Computed effects of sequence edits in a minibinder against a bacterial SDR family oxidoreductase

The target was an SDR family NAD(P)-dependent oxidoreductase from Bacteria, in a sequence that may be one domain of the full protein: MSFEGKVVAITGGGSGMGRAVAAAFLESGARVVLNGRREPVLAETARELDPSGKRVRVVSGDIGRSETAKRLVAAAVSAFGGLDTLVNAAGIFAPKAFVDHVEADLDAYLGTILKGCRCQRESARG

The starting design was a 90-residue minibinder: SPPAYTLREAFELMRERFADDPEVVADLERQQRENERRSPDDAPALIIFHIRRRPGGPPYLPRILAIPRDEQGRVDMDALRALVAELAND

A model of the two together, with the target as the first chain:
């Protein structure tokens, strides 16, 4: 069973619990964006989880801040073309930035429809 | 207590976001009933927000899932792996 082509964002990725969660998704083929408060810890965790450097990105910061949440979503989109799954392991993340991401993708699809492309209110990104 | 969202609050947020789509609202209500049967605890180890895409079909179908705690209060990794396998089929 495979998460191939899926993008997962994980809050609290610098904790032992968040690391274990990230490992499980990576074992299933996902690409992962990790958030945690300490960038050096995240960077080391990313290297341990993904020696190739191709499937994990890190976003440091306090996920309780709206700016950090927006950067997490933006990193997933820019590095991996979208965001399918958000795992809240930190316990303080409000999911508004994730929900706003889904809305923004829908608006982009509406623009494509106006150009004559056949699209539904769903679809892959990237 | 969880600092930001209980599981009930996560479902409320998603129903509000998709309020104009009765199919999504009904599906979220079904999911909430299933989650409450599976785990009455409103503060699980993880809350997972997943967007299910359908090829050529209707819009995104949001899913909200919970992973319980094990006996040591950590993530139940067996439950997590089973959930990851389930989501991979979406």
């Amino acid at each position: 069973m495979s998460f191939e082509g899926k993008v997962v964002a994980i809050t609290g990725g610098g904790s032992g619990m968040g690391r274990a969660v990230a490992a499980a998704f990576l074992e299933s083929g996902a690409r992962v964006v990790l958030n945690g408060r300490r960038e050096p810890v995240l960077a080391e965790t990313a290297r341990e989880l993904d020696p190739s450097g191709k499937r994990v990105r890190v976003v440091s910061g306090d996920i309780g801040r709206s700016e950090t949440a927006k950067r997490l979503v933006a990193a997933a989109v820019s590095a991996f073309g979208g965001l399918d799954t958000l795992v809240n392991a930190a316990g303080i993340f409000a999911p508004k930035a994730f929900v706003d991401h889904v809305e923004a993708d829908l608006d982009a699809y509406l623009g494509t429809i106006l150009k004559g492309c056949r699209c539904q209110r769903e679809s892959a990104r990237g | 207590s969880p600092p930001a969202y209980t599981l009930r609050e996560a479902f409320e947020l998603m129903r509000e976001r998709f309020a104009d789509d009765p199919e999504v609202v009904a599906d979220l209500e079904r999911q909430q009933r299933e989650n409450e049967r599976r785990s009455p605890d409103d503060a699980p180890a993880l809350i997972i927000f997943h967007i299910r895409r359908r090829p050529g079909g209707p819009p995104y179908l949001p899913r909200i899932l919970a992973i319980p705690r094990d006996e040591q209060g950590r993530v139940d990794m067996d439950a997590l792996r089973a959930l990851v396998a389930e989501l991979a089929n979406d």

All structures and outcomes described here were computed by a model, not measured, and whether any of these designs really binds is unknown.

The first variant carried one edit, Arg37 to Pro, in helix 2 of the binder, and was predicted to be neutral, so the starting design remained the running best. Neither the arginine nor the proline had a steady contact with the target. A side chain that meets nothing on the partner has little to gain or lose there, which probably explains the result.

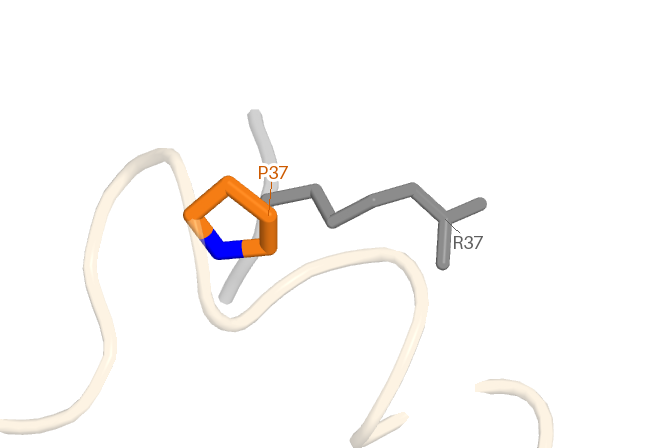
Close-up of Arg37 to Pro, with the old side chain in gray, the new one in orange and the target in blue; no target residue is close enough to be drawn. Only one of the repeated predictions is pictured each time, with dashes for its possible hydrogen bonds; a bond that most other predictions lack is treated as absent in the text.

The next variant changed Gly56 to Ser in a loop of the binder. The edit was predicted to be tolerated, with no real change in affinity, and the running best stayed as it was. The modelled pose shifted, but neither glycine nor serine touched the target steadily. The small polar side chain seems simply to have had no partner.

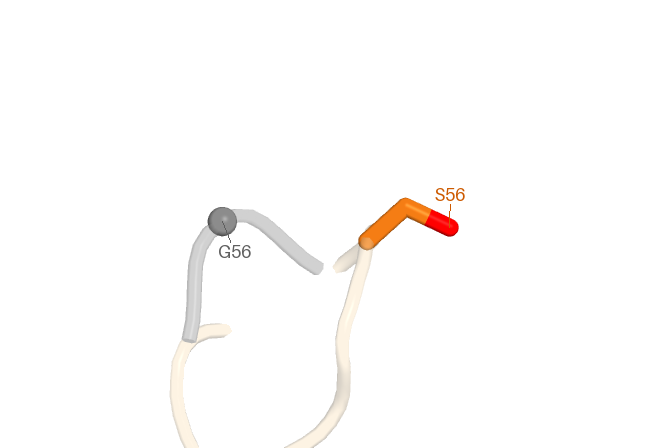
Close-up of Gly56 to Ser; no target residue is close enough to be drawn.

Three edits were then made together: Pro58 to Ser and Pro59 to Arg in a loop, and Met77 to Gln in helix 3. The combination was expected to reduce affinity and was not kept. The new Arg59 formed a salt bridge with the target's Glu103, and the binder's Tyr60 also came to rest against that residue. Against this, Met77 had lain on the target's Ala20, whereas Gln77 had no steady contact, and the salt bridge from the binder's Arg53 to the target's Asp84 was lost. Losing a nonpolar contact to a polar side chain may have contributed, but the three edits cannot be separated.

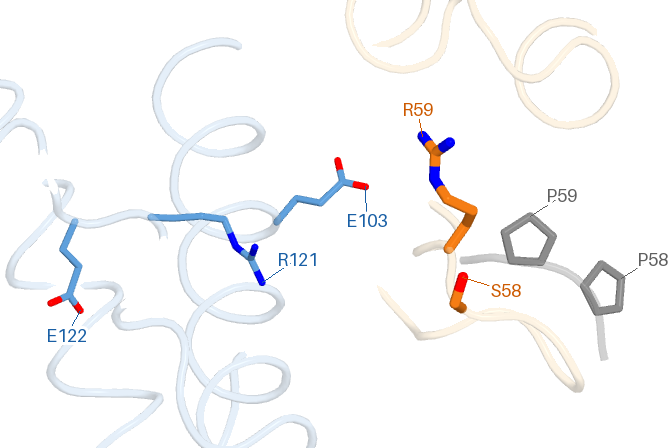
Close-up of Pro59 to Arg and Pro58 to Ser, with the target's Glu103, Arg121 and Glu122 drawn.

Ile47 to Val, in strand 1 of the binder, was the next edit, again tried on the starting design. It was predicted to be neutral and was not carried forward. The backbone hydrogen bond between position 47 and the target's Asn88 was kept, and Val47 also touched the target's Phe93. Elsewhere the pose shifted: the binder's Arg81 gained a salt bridge with the target's Glu27, while Leu13 and Arg17 lost their contacts with the target's Pro95 and Val99. Isoleucine and valine are both nonpolar and similar in shape, which fits the small effect.

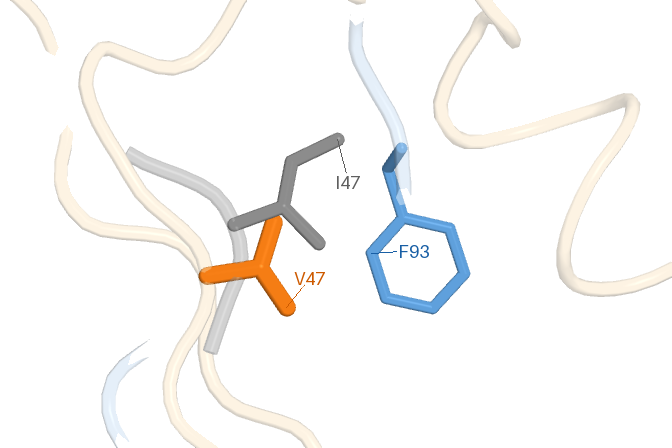
Close-up of Ile47 to Val, with the target's Phe93 drawn.

Another combined variant joined Met14 to Leu, in helix 1, with Pro58 to Ser and Pro59 to Arg in the loop. The modelled interaction got weaker, and the starting design was retained. Met14 had lain against the target's Phe98 and Val99; Leu14 only grazed Leu110. Neither Ser58 nor Arg59 found a steady contact this time, and the binder's Leu13 and Arg17 let go of the target's Pro95, Val99 and Glu103. The result went with a loss of contact along helix 1, although no single edit can be held responsible.

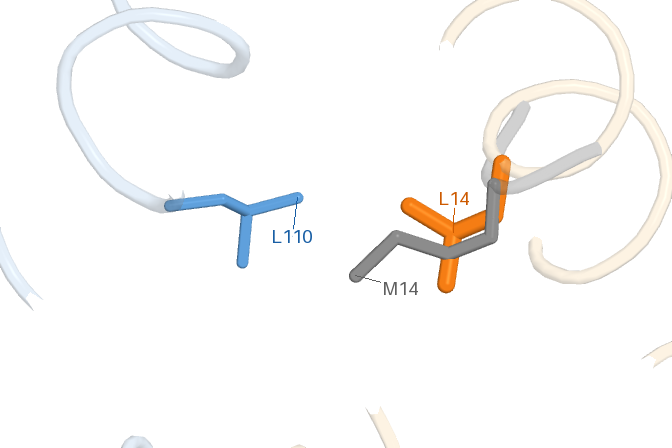
Close-up of Met14 to Leu, with the target's Leu110 drawn.

Val84 to Ile was a single edit in helix 3. It was predicted to be advantageous, and the variant became the running best. Val84 had rested on the target's Phe3 and Phe25; Ile84 kept both and added Ala24. The pose also shifted, bringing a salt bridge between the binder's Arg81 and the target's Glu27, at the cost of contacts from Tyr5 to Pro95 and from Arg17 to Glu103. The likely reason for the gain is size: isoleucine is slightly larger than valine and equally nonpolar, so it could cover more of this greasy patch.

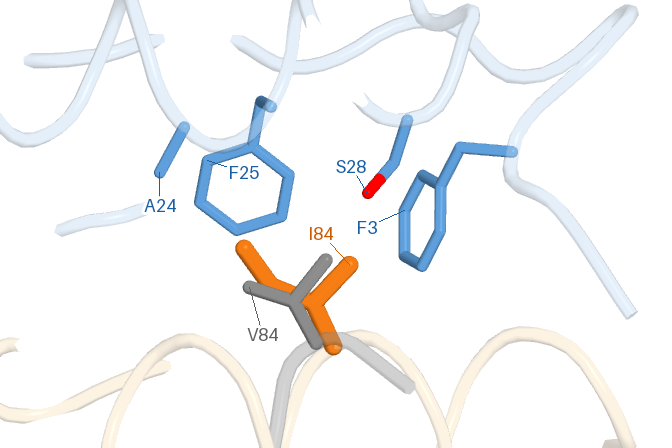
Close-up of Val84 to Ile, with the target's Phe3, Ala24, Phe25 and Ser28 drawn.

On this new background, three edits were combined: Phe49 to Ala in strand 1, Val75 to Gln in a loop and Met77 to Phe in helix 3. Together they were predicted to be severely damaging, and the running best did not change. Before the edits, Phe49 lay against the target's Leu86, Pro95 and Phe98 and shared a backbone hydrogen bond with Leu86, Val75 touched Met17 and Val21, and Met77 met Ala20. The variant had no reliable modelled pose, so its new contacts cannot be read. Removing a large aromatic side chain and adding a polar one among nonpolar neighbours could both have hurt, but their shares are unknown.

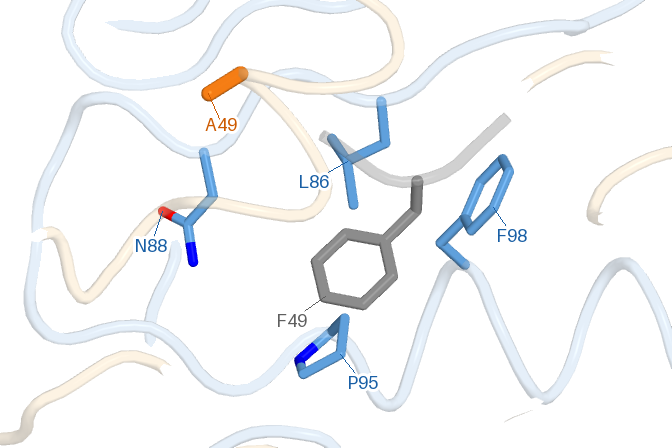
Close-up of Phe49 to Ala, with the target's Leu86, Asn88, Pro95 and Phe98 drawn.

Val24 to Gln, in helix 2, came next. The edit was predicted to be neutral and was left out of the running best. Although the pose moved somewhat, neither side chain had a steady contact with the target. With no partner nearby, the change from nonpolar to polar apparently mattered little.

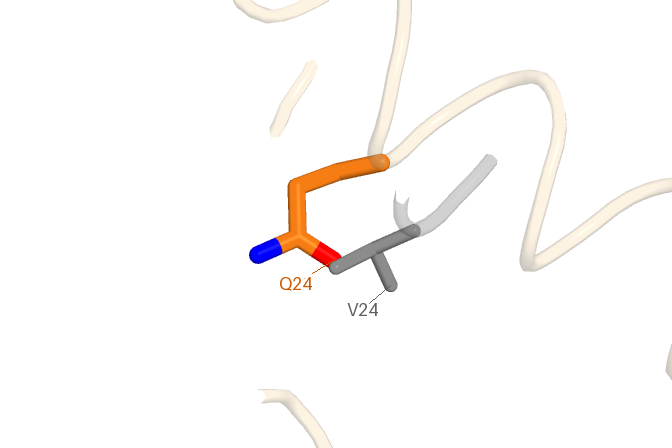
Close-up of Val24 to Gln; no target residue is close enough to be drawn.

The following variant replaced Pro3 with Ala in the loop at the start of the binder. Predicted affinity was about the same, and the running best was kept. Pro3 had only brushed the target's Gly91 and Ile92, and Ala3 made no steady contact; the neighbouring Pro2 also lost its touch on Ile92. Such light contacts probably had little to contribute.

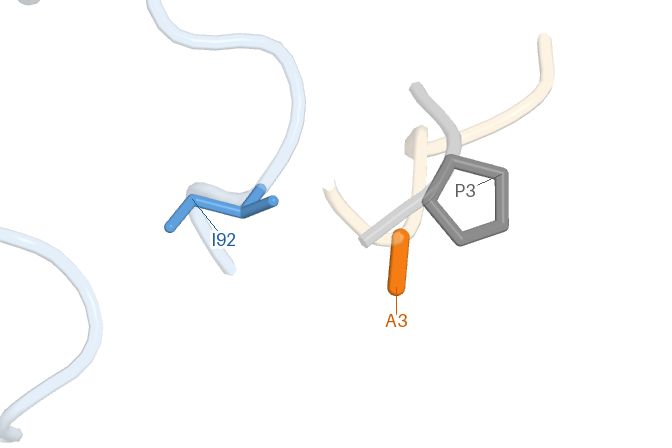
Close-up of Pro3 to Ala, with the target's Ile92 drawn.

Arg53 to Gln altered a loop position just after strand 1. This edit, too, was predicted to be tolerated, without displacing the running best. The arginine had made a salt bridge with the target's Asp84 and both a hydrogen bond and a packing contact with Tyr109; Gln53, which carries no charge, kept only a faint contact with Tyr109. That so much was lost at so little predicted cost suggests that the charge pair added little, perhaps because it lay in reach of water.

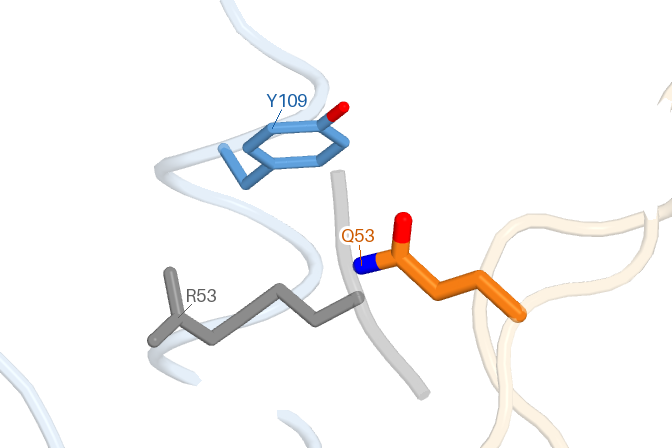
Close-up of Arg53 to Gln, with the target's Tyr109 drawn.

Arg53 was changed again, this time to Ile, along with Val75 to Leu and Ile84 to Leu. This variant was predicted to bind more weakly, and the running best stood. Ile53 gained a backbone hydrogen bond with the target's Leu83 and rested on Leu83 and Ile113. Leu75 held on to Met17 but lost Val21, while Leu84 touched the same three residues as Ile84. Elsewhere, the binder's Arg52 came close to the target's Lys6, a pairing of like charges, and Tyr5 and Ala88 lost contacts with Phe93 and Phe3. That repulsion may have played a part, but the edits cannot be told apart.

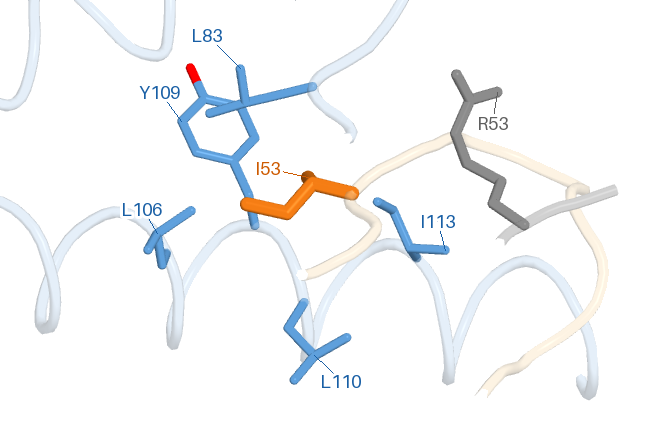
Close-up of Arg53 to Ile, with the target's Leu83, Leu106, Tyr109, Leu110 and Ile113 drawn.

Next, Phe18 to Tyr in helix 1, Ile67 to Val in a loop and Ala88 to Val in helix 3 were tried together. The set was predicted to be beneficial, and all three edits were carried forward in a new running best. Phe18 had just grazed the target's Val99 and Val102, and Tyr18 touched nothing steadily. Val67 reached Met17, which Ile67 had not. Val88 stayed against Ser2 and Phe3 but left Met1. The binder's Pro3 gained a backbone hydrogen bond with Gly91, whereas Arg53 lost its salt bridge with Asp84. Extra nonpolar contact around Met17 may have helped, though the gain belongs to the set and not to any one edit.

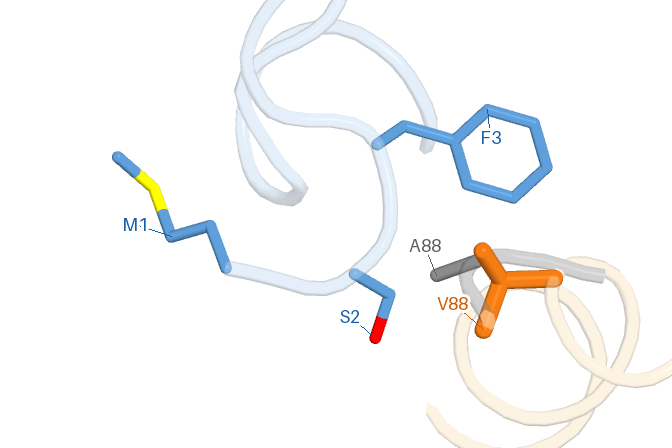
Close-up of Ala88 to Val, with the target's Met1, Ser2 and Phe3 drawn.

Pro3 to Ala was then repeated on the new background. It was again predicted to be neutral, and the running best kept its proline. Position 3 now shared a backbone hydrogen bond with the target's Gly91, and Ala3 preserved it. The side chain of the binder's Tyr5 also gained a hydrogen bond to the backbone of Phe93. Because the bond at position 3 came from the backbone, the small change of side chain probably had little to disturb.

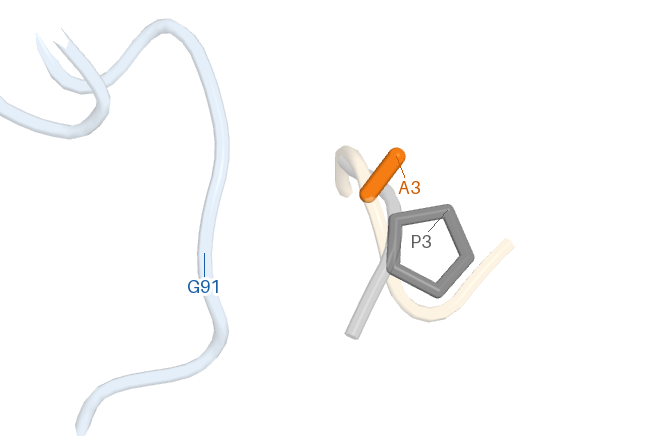
Close-up of Pro3 to Ala on the later background, with the target's Gly91 drawn.

A further variant combined Arg17 to Gln in helix 1, Phe49 to Pro in strand 1 and Ile84 to Lys in helix 3. It was predicted to be strongly deleterious and was dropped. Gln17 exchanged the target's Lys96 for Pro95. Pro49 still touched Leu86, Phe93 and Pro95 but lost the backbone hydrogen bond with Leu86, and the neighbouring bonds from His50 to Thr85 and from Ile51 to Asp84 went too. Lys84 kept Phe3, gained a hydrogen bond to Ser28 and gave up Ala24 and Phe25. Proline has no backbone N–H to offer, and lysine puts a charge in a nonpolar patch; either could have been harmful, but the variant does not say which was.

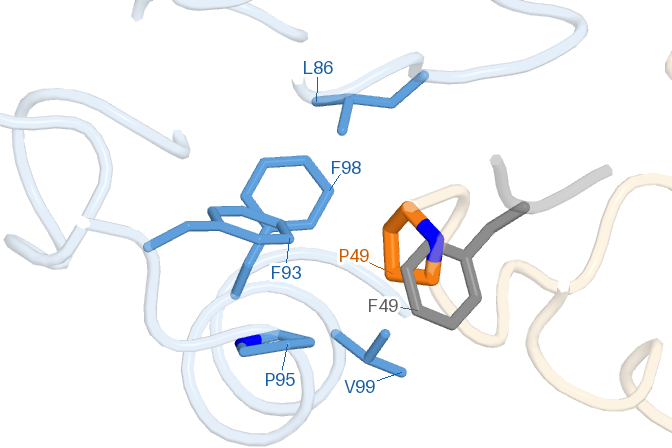
Close-up of Phe49 to Pro, with the target's Leu86, Phe93, Pro95, Phe98 and Val99 drawn.

Val75 to Lys was tested alone in its loop. The modelled interaction became far weaker, and the running best was unchanged. Val75 had rested on the target's Ala20, while Lys75 had no steady contact. The damage spread: the binder's Leu80 lost Ala20 and Val21, and Leu46 lost Val87. A charged side chain is poorly suited to such nonpolar surroundings, which is the probable reason.

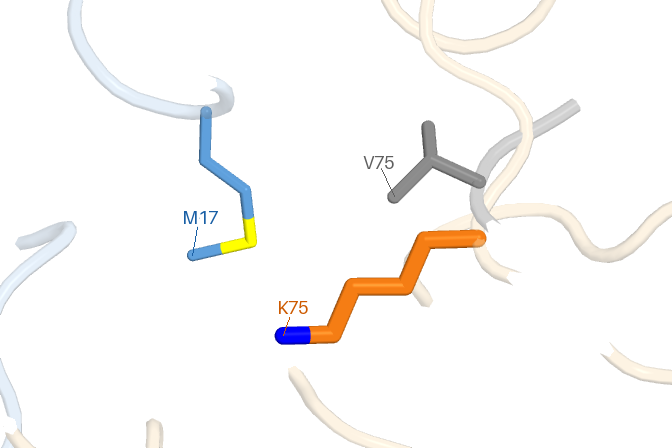
Close-up of Val75 to Lys, with the target's Met17 drawn.

Ala4 to Ser was a single edit in the binder's first loop. It was predicted to make no clear difference, and alanine stayed in the running best. Ala4 had touched the target's Met17; the side chain of Ser4 instead formed a hydrogen bond to the backbone of Ala89. Tyr5 lost its packing on Gly91 but gained a hydrogen bond to the backbone of Phe93. One modest contact seems to have been traded for another.

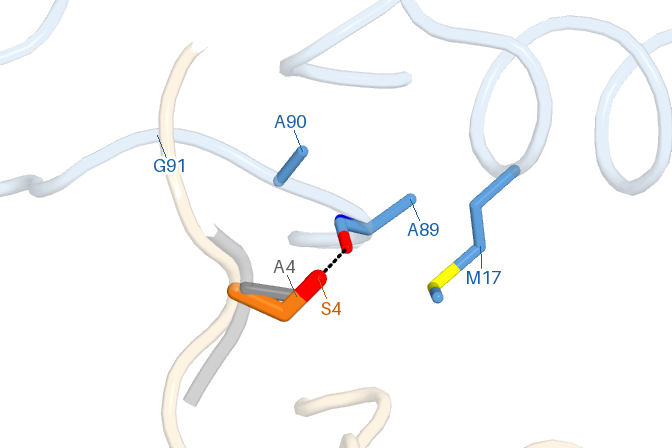
Close-up of Ala4 to Ser, with the target's Met17, Ala89, Ala90 and Gly91 drawn.

Ile84 to Phe returned to the position in helix 3, this time as a lone edit. It was expected to reduce affinity, so isoleucine was retained. Phe84 touched the same target residues as before, Phe3, Ala24 and Phe25, so its own contacts do not explain the loss. Two others disappeared, however: Leu46 with Val87 and Leu80 with Ala20. The larger aromatic ring may have been too bulky for its neighbours to stay in place.

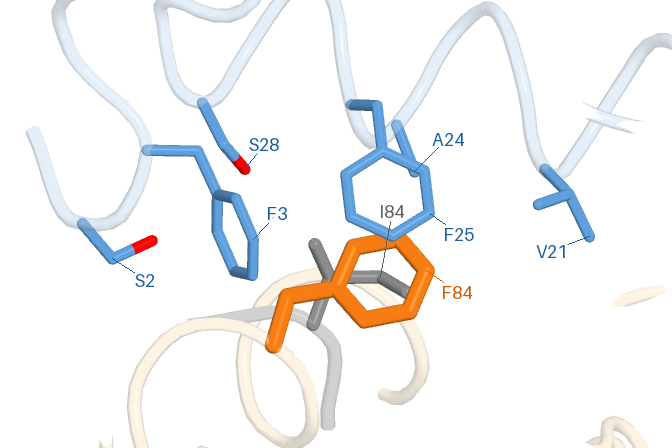
Close-up of Ile84 to Phe, with the target's Ser2, Phe3, Val21, Ala24, Phe25 and Ser28 drawn.

One more variant joined Tyr5 to Asn in the first loop, Tyr18 to Asn in helix 1 and Ile51 to Leu just after strand 1. Together the edits were predicted to be neutral, and none was adopted. Asn5 still touched the target's Gly91 but lost the side-chain hydrogen bond to its backbone. Asn18 only skimmed Lys96. Leu51 kept Leu83, Asp84 and the backbone hydrogen bond with Asp84, exchanging Leu86 for Glu103. Leucine and isoleucine are alike in size and polarity, which fits the mild result, although opposing effects among the three edits cannot be excluded.

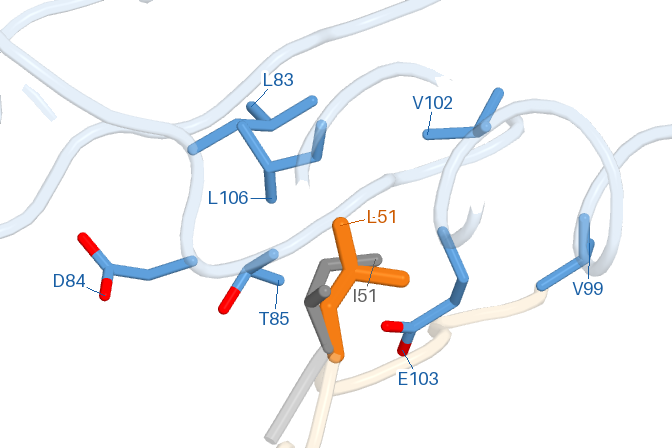
Close-up of Ile51 to Leu, with the target's Leu83, Asp84, Thr85, Val99, Val102, Glu103 and Leu106 drawn.

The overall best was therefore the design carrying Phe18 to Tyr, Ile67 to Val, Val84 to Ile and Ala88 to Val, which was predicted to bind far more tightly than the starting design: SPPAYTLREAFELMRERYADDPEVVADLERQQRENERRSPDDAPALIIFHIRRRPGGPPYLPRILAVPRDEQGRVDMDALRALIAELVND

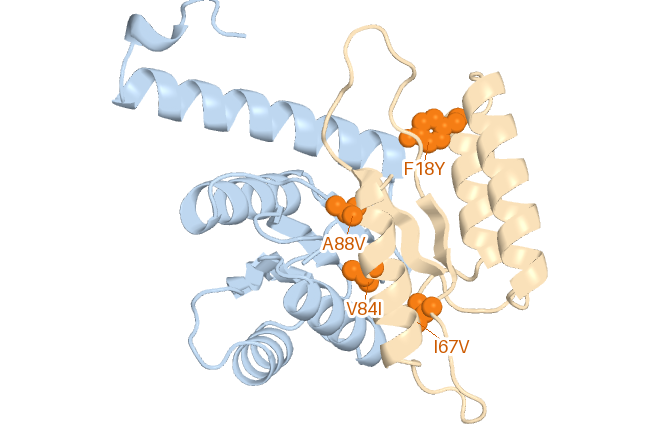
The whole final complex, with the target in pale blue, the binder in pale orange and the side chains that differ from the starting design as orange spheres.

Taken together, the predictions favored a binder that offers this target a nonpolar face framed by backbone hydrogen bonds. In strand 1, Ile47 and Phe49 paired through their backbones with the target's Asn88 and Leu86, and Ile51 did the same with Asp84 just beyond. Position 47 accepted isoleucine or valine. Phe49 is best kept: both variants that replaced it, with alanine or proline, were predicted to be far worse, though other edits were always present. In helix 3, Met77, Leu80, Ile84, Leu87 and Val88 covered the target's Ala20, Val21, Ala24, Phe25 and Phe3. Position 84 called for a mid-sized, branched nonpolar side chain: isoleucine was favored over valine and phenylalanine in single edits, while leucine and lysine appeared only in combinations that fared worse. Position 75 needed a small nonpolar residue such as valine, and a lysine there is the clearest thing to avoid. Valines at 67 and 88 are reasonable choices, but their benefit was seen only together with Tyr18. Positions 24, 37 and 56, away from the target, were free to vary, as were positions 3 and 4 within the small changes tried. The salt bridge from Arg53 to Asp84 appeared dispensable, so the predictions favor protecting the nonpolar core before adding charge pairs at the edge.